Redesigning an antibody against a phage head-closure protein

The target is a head-closure protein from an unclassified Caudoviricetes phage.

Target sequence: MGNLYTSSFTVWPAGVTDPNYGDIIYNAPTVFKGLFRQGGNLKLTDPKGQEFLPTSTFWSNLEVIAGELFTPNNGDLILRGDHRSADNPASLGAQQIRGQTIEDNSMFGEPVDYIFGTK

Starting antibody Fv, numbered sequentially along its heavy (H:) and light (L:) chains: VH: EVQLVESGGGLVQPGGSLRLSCAASGFTVSDYYMHWVRQAPGKGLEWVASINPYRGSTSYADSVKGRFTISADTSKNTAYLQMNSLRAEDTAVYYCARTLGAAGNIYEYGYAFAYWGQGTLVTVSS VL: DIQMTQSPSSLSASVGDRVTITCRASQSISSFLAWYQQKPGKAPKLLIYSASSLQSGVPSRFSGSRSGTDFTLTISSLQPEDFATYYCQQSLGLSSNLTFGQGTKVEIK

This is the structural model for those sequences.
Amino acid sequence: MGNLYTSSFTVWPAGVTDPNYGDIIYNAPTVFKGLFRQGGNLKLTDPKGQEFLPTSTFWSNLEVIAGELFTPNNGDLILRGDHRSADNPASLGAQQIRGQTIEDNSMFGEPVDYIFGTK
Amino acid sequence: EVQLVESGGGLVQPGGSLRLSCAASGFTVSDYYMHWVRQAPGKGLEWVASINPYRGSTSYADSVKGRFTISADTSKNTAYLQMNSLRAEDTAVYYCARTLGAAGNIYEYGYAFAYWGQGTLVTVSS
Amino acid sequence: DIQMTQSPSSLSASVGDRVTITCRASQSISSFLAWYQQKPGKAPKLLIYSASSLQSGVPSRFSGSRSGTDFTLTISSLQPEDFATYYCQQSLGLSSNLTFGQGTKVEIK
Repeated sequence: MGNLYTSSFTVWPAGVTDPNYGDIIYNAPTVFKGLFRQGGNLKLTDPKGQEFLPTSTFWSNLEVIAGELFTPNNGDLILRGDHRSADNPASLGAQQIRGQTIEDNSMFGEPVDYIFGTK
Repeated sequence: EVQLVESGGGLVQPGGSLRLSCAASGFTVSDYYMHWVRQAPGKGLEWVASINPYRGSTSYADSVKGRFTISADTSKNTAYLQMNSLRAEDTAVYYCARTLGAAGNIYEYGYAFAYWGQGTLVTVSS
Repeated sequence: DIQMTQSPSSLSASVGDRVTITCRASQSISSFLAWYQQKPGKAPKLLIYSASSLQSGVPSRFSGSRSGTDFTLTISSLQPEDFATYYCQQSLGLSSNLTFGQGTKVEIK
């Protein structure tokens, strides 16, 4: 079967919000090794404390394929695949991370997964 | 509505094998941790095995390690417990169970078993 | 391995009594403790998860609390349908297992 749950995704850290127009200017991206899931029953909590069911989730132990290591957070843009050279992530359909959590896999003797969800 | 239905229990001789099935409805087994718990006659509850739906990895109680295998078949929405080298002390009612929260919610709910099947009896006797 | 020490092993009480069952973990499990009720010939039923959160459909006379590694299930006013065996469970998955207490049989006088 190989490594079915191993793919990549790209995260652009949130930059500066333009005070006049509200646009977000994003920093250089990092490409992470990870897993993409669509749908499912995982509930996340947004920054306002409201529960939601994400349309997509991105799972990773934060192994970097390209770029600088950082921990993605709410407000960062995320997109499935390797987009390290993209100029405009929003035009590619990148979505903001709206919630996140960590999955402890120690019961199964495996490393922690970071999980990021989009609306 | 969430339902779990176990099957495959019965009488088996020591050293024999048996496969239990847990047919799930009302949810997709690939979203939730699934578990087997057993209860010997007149005794308490004993956790047996668990499967991680995301990674496919498994965990077992020491008493069954190397003899029992938990698995899941997403196409049939069914979890299984393959029991080999059965012993008299494996005689019990076997329950399958599902966690309260989906995979990814462990820090909120832990591995609490919110849904249980009716149980299936396994008797290991000469 | 984490041991879950449950007490008492059995108790007798009258309808309307306040009943308290305790469970002690041999090491920290944070708040990851569940309580189950089991009636003869039936599967266990989840009452309380995360030490104090009431499962949907469970009567409000059931409550749970935590003090360090000591956990308590309380039935504020025992009803005839509460005759059952109660189990606590370490639900964190520490040491790659999910450990149950030995159970408390509640008998109605």

All structures here, and all judgments of whether binding rises, falls or holds, are computed rather than measured.

The first trial is H:Y54W, in CDR-H2, and engagement with the target likely intensifies. The tyrosine lies against target L35, W59 and D113, while the tryptophan keeps L35 and W59 and trades D113 for R37. Its broader ring plausibly covers this largely nonpolar strand surface better, although H:N52 loses its hydrogen bond to target N105. This variant becomes the parent.

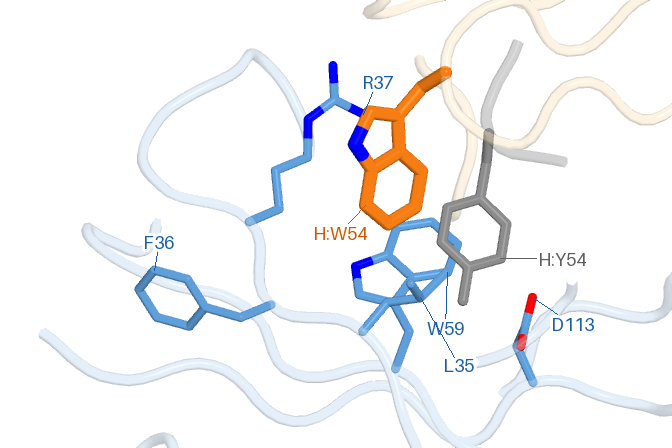
H:Y54W beside target L35, R37, W59 and D113, with the old side chain gray, the new one orange and target residues blue. Throughout, dashed lines are the polar contacts of just the one model drawn; the description keeps to bonds found in a majority of the models.

With L:S91K, in CDR-L3, predicted recognition is far poorer than in the parent. The serine makes no lasting contact, whereas the lysine hydrogen-bonds to target S106 and touches M107. However, H:W47 loses M107, and H:S50 and H:Y111 lose target F108, which H:N52 regains. The disturbed packing around this short helix may outweigh the new bond.

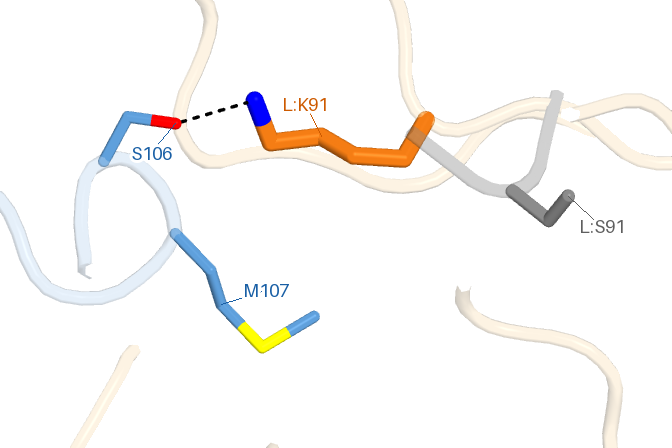
L:S91K near target S106 and M107, with the old binder superimposed on the new pose.

Adding H:I106K, in CDR-H3, should make binding about the same. The backbone hydrogen bond to target E103 survives, and the isoleucine's packing against E103 gives way to a salt bridge with D104. The exchange looks even, and the parent keeps its isoleucine.

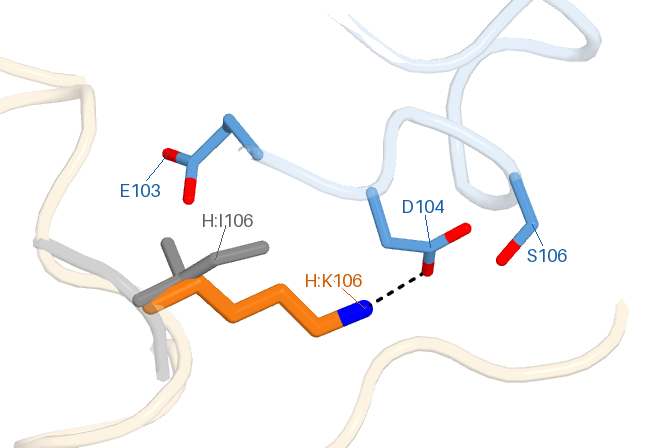
H:I106K beside target E103, D104 and S106.

Swap in H:G104N/H:I106Y/L:L98W and the antibody ends up a far weaker predicted binder. In the parent, the two heavy-chain residues offer backbone hydrogen bonds to target E103, and the leucine rests on M107. Every replacement adds bulk, so crowding is possible, but the variant has no reliable pose from which to single one out.

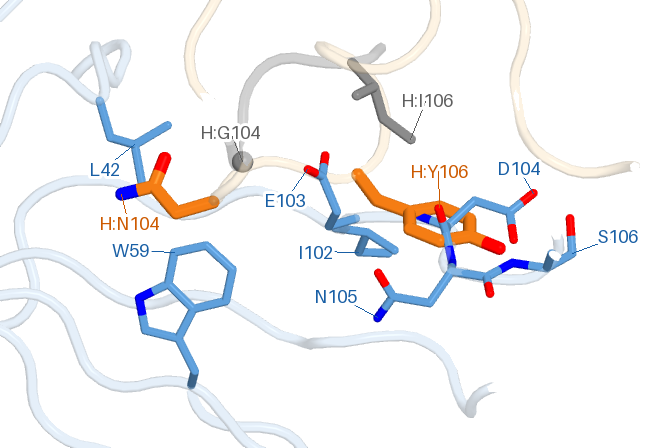
H:G104N and H:I106Y near target L42, W59 and I102 through S106, with the variant overlaid on the parent's pose.

The H:A103V variant's engagement likely grows stronger. This CDR-H3 alanine only grazes target L42, W59 and E103, while valine makes firm contact with W59. A slightly larger hydrophobic group seems to fill space beside the ring that H:W54 also touches. Although H:Y107 slips off target I102, this is the new parent.

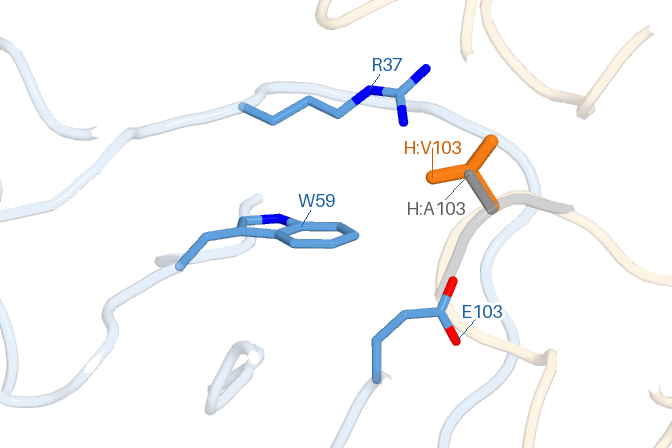
H:A103V among target R37, W59 and E103.

In the H:W54Y variant, which restores the original residue, modelled recognition is much poorer. Tyrosine reaches the same target residues as tryptophan: L35, R37 and W59. Elsewhere, H:S30 loses its backbone hydrogen bond to R37, and H:R55 picks up target L4 and Y5. These shifts do not clearly explain so large a drop, but both comparisons favor tryptophan, which stays.

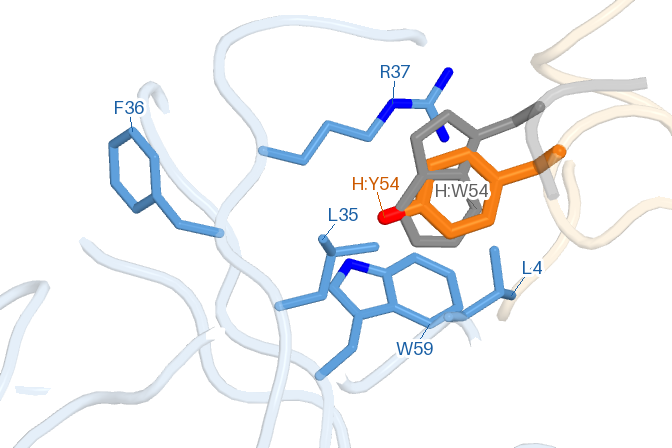
H:W54Y against target L35, R37 and W59, with L4 and F36 also drawn.

Adding H:V103P/H:N105T/L:G93V should make binding far weaker. The parent's valine touches target W59, its asparagine lies against L42 and hydrogen-bonds to the K43 backbone, and its glycine just brushes S106 and M107. No dependable pose emerges. Proline and threonine could reshape CDR-H3, though the three effects cannot be separated.

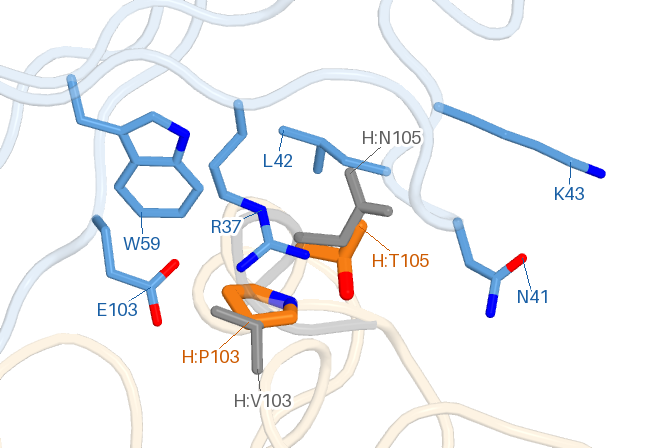
H:V103P and H:N105T near target N41, L42, K43, W59 and E103.

Put in L:G93S alone and the result is a much weaker predicted binder, again with no trustworthy pose. The glycine's faint contact with target S106 and M107 does not explain why so small a replacement costs so much.

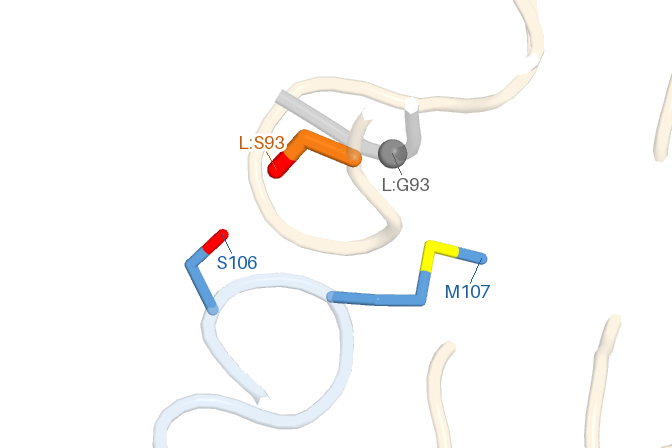
L:G93S near target S106 and M107, with the variant placed on the parent's pose.

With H:I51L/H:S57P/L:G93Y, engagement likely fades sharply. The isoleucine and glycine hardly meet the target, but H:S57 sits against F108 and hydrogen-bonds to E110. Proline cannot supply that bond and may bend CDR-H2. With the pose uncertain, any of the replacements could be responsible.

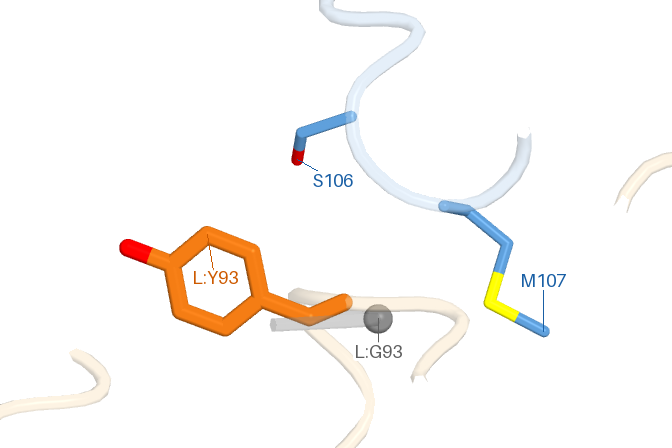
L:G93Y beside target S106 and M107, with the variant overlaid on the parent's pose.

In the H:Y107L/L:S91K/L:G93V variant, predicted recognition improves over the parent. Leucine settles against target I102, which the tyrosine only skimmed. Lysine again hydrogen-bonds to S106 and touches M107, while valine merely grazes S106. Nearby, H:N105 gains a backbone hydrogen bond to target E103 and H:E108 a hydrogen bond to T101, although H:W47 and L:S96 give up contacts with M107, and H:Y111 with F108.

Both light-chain replacements appeared in variants that fared badly, so their effect seems to depend on the surrounding residues. All three are carried into the new parent.

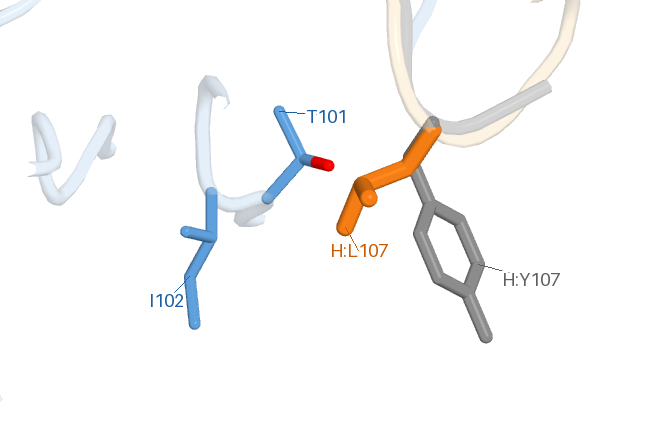
H:Y107L beside target T101 and I102.

Adding H:W54K should weaken binding greatly, and the variant cannot be placed with confidence. Lysine removes the ring that covers target L35, R37 and W59, and would bring a positive charge near R37. A broad aromatic face appears to suit this patch much better.

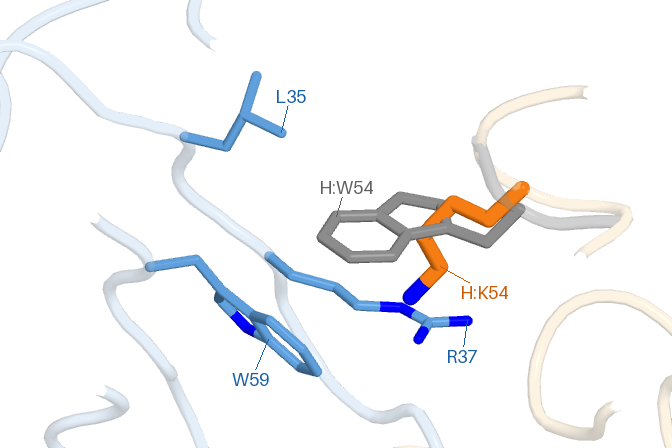
H:W54K near target L35, R37 and W59, with the variant set on the parent's pose.

Swap in H:R55I/H:S57V/L:K91Y and the antibody is expected to be a far weaker binder. The parent's arginine forms salt bridges with target E110 and D113, its serine hydrogen-bonds to E110, and its lysine to S106. Isoleucine and valine offer that acidic patch no polar partner, which may matter, but there is no reliable pose and no replacement is isolated.

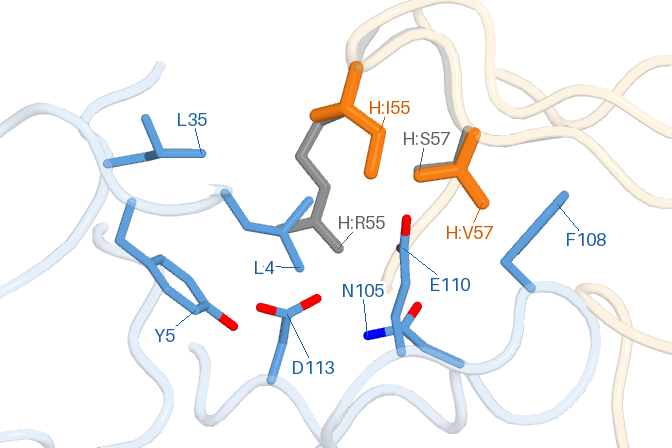
H:R55I and H:S57V near target F108, E110 and D113, with the variant overlaid on the parent's pose.

The H:S57R variant's engagement likely fades. Arginine keeps the contact with target F108, reaches L4 and turns the serine's hydrogen bond with E110 into a salt bridge. But H:R55 loses its own bridge to E110, and H:N105 its backbone bond to E103. The new arginine seems to compete with its neighbor for the same acid, and the serine stays.

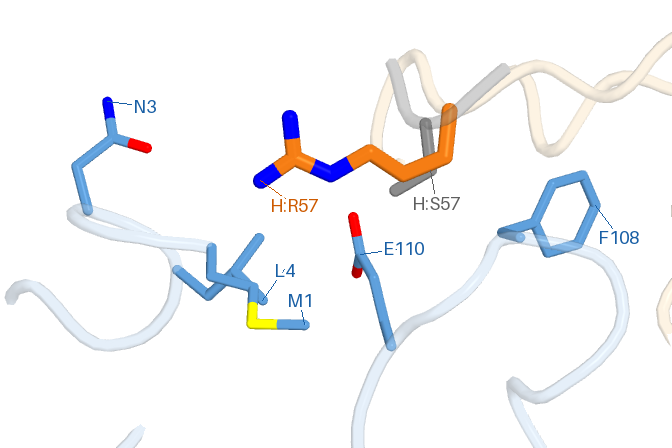
H:S57R among target L4, F108 and E110.

In the H:L107Y variant, predicted recognition is about equal to the parent's. Tyrosine touches target I102, as leucine does, and adds D104, while H:Y111 loses a hydrogen bond to the D104 backbone. Leucine is retained. Since undoing it changes little, the earlier gain from H:Y107L/L:S91K/L:G93V probably comes from the light-chain pair.

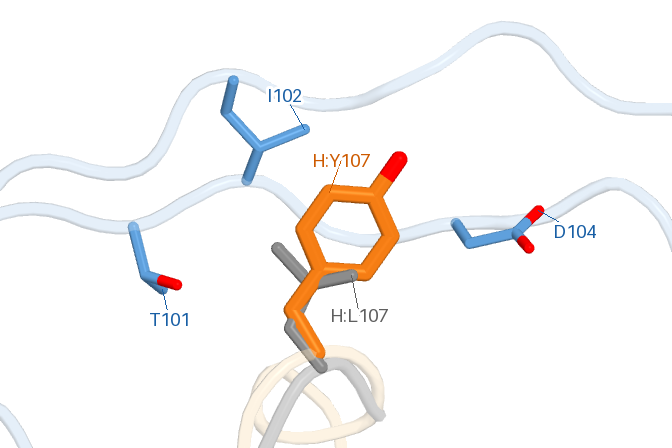
H:L107Y beside target T101, I102 and D104.

Adding H:A102K, in CDR-H3, should make binding much weaker. Lysine keeps the alanine's contact with target N41 and adds a hydrogen bond to its backbone. Meanwhile H:D31 loses its hydrogen bond to N41, H:N105 leaves L42, and H:S59 no longer lies against M107. The long side chain may unsettle the fit around the N41 loop.

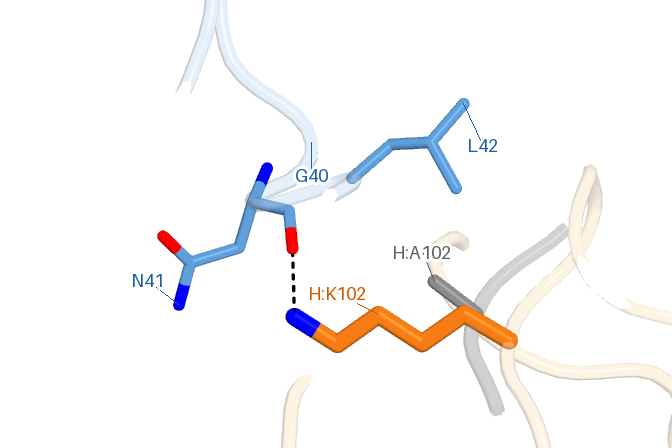
H:A102K next to target G40, N41 and L42.

Swap in H:S57G/H:S59Y/H:G104T and the antibody ends up a far weaker predicted binder, without a credible pose. In the parent, both serines touch target F108, with H:S57 hydrogen-bonding to E110 and H:S59 to the M107 backbone, while the glycine's backbone bonds to E103. Lost hydrogen bonds and added bulk could both contribute.

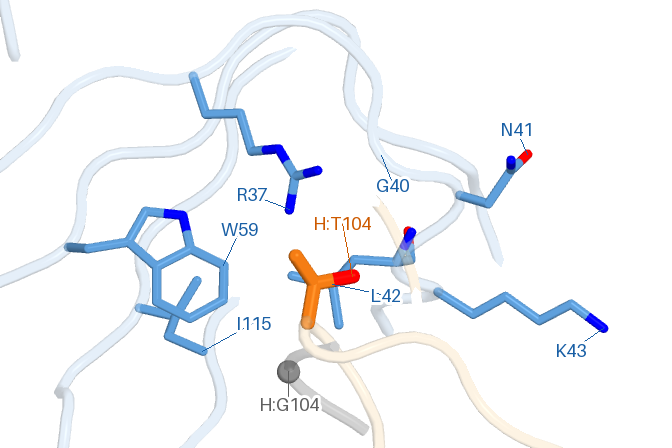
H:G104T near target R37, L42, W59 and I115, with the variant placed on the parent's pose.

The best design overall carries H:Y54W/H:A103V/H:Y107L/L:S91K/L:G93V. It is predicted to bind far better than the starting antibody, and its interface is modelled with confidence.

Final sequence: VH: EVQLVESGGGLVQPGGSLRLSCAASGFTVSDYYMHWVRQAPGKGLEWVASINPWRGSTSYADSVKGRFTISADTSKNTAYLQMNSLRAEDTAVYYCARTLGAVGNILEYGYAFAYWGQGTLVTVSS VL: DIQMTQSPSSLSASVGDRVTITCRASQSISSFLAWYQQKPGKAPKLLIYSASSLQSGVPSRFSGSRSGTDFTLTISSLQPEDFATYYCQQKLVLSSNLTFGQGTKVEIK

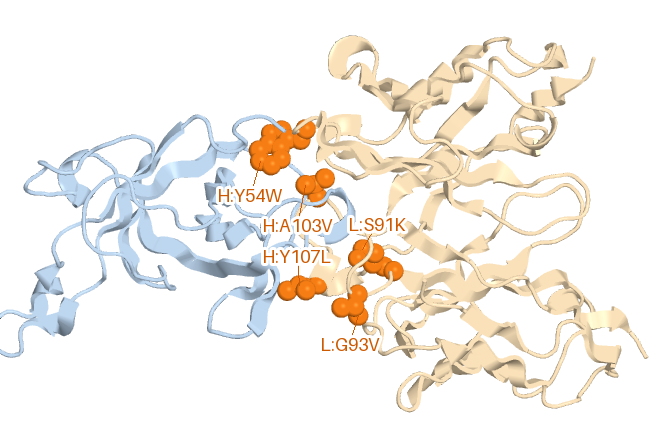
The final complex, with the target pale blue, the binder pale orange and side chains that differ from the start as orange spheres.

For this target, the predictions most clearly favor hydrophobic cover around W59: tryptophan at H:54, which also spans L35 and R37, and valine at H:103. The target's M107 and F108 form another nonpolar anchor, surrounded by H:Y33, H:S57, H:S59, H:Y111 and L:L98. Beside it, L:K91 is favored in company with L:V93, though not as a lone replacement in an earlier parent.

The favored designs also keep H:D31 paired with target R37, H:R55 with E110 and D113, and a small serine at H:57 bonded to E110. CDR-H3 holds target E103 through its backbone, with some freedom in the side chains: isoleucine or lysine at H:106, and leucine or tyrosine at H:107. Small residues look safest at H:102 and H:104, although the latter was only changed in combinations.

The predictions argue against tyrosine or lysine at H:54, a second arginine competing for E110, and lysine at H:102. A new polar contact is a poor guide here when it comes at the expense of those its neighbors already make.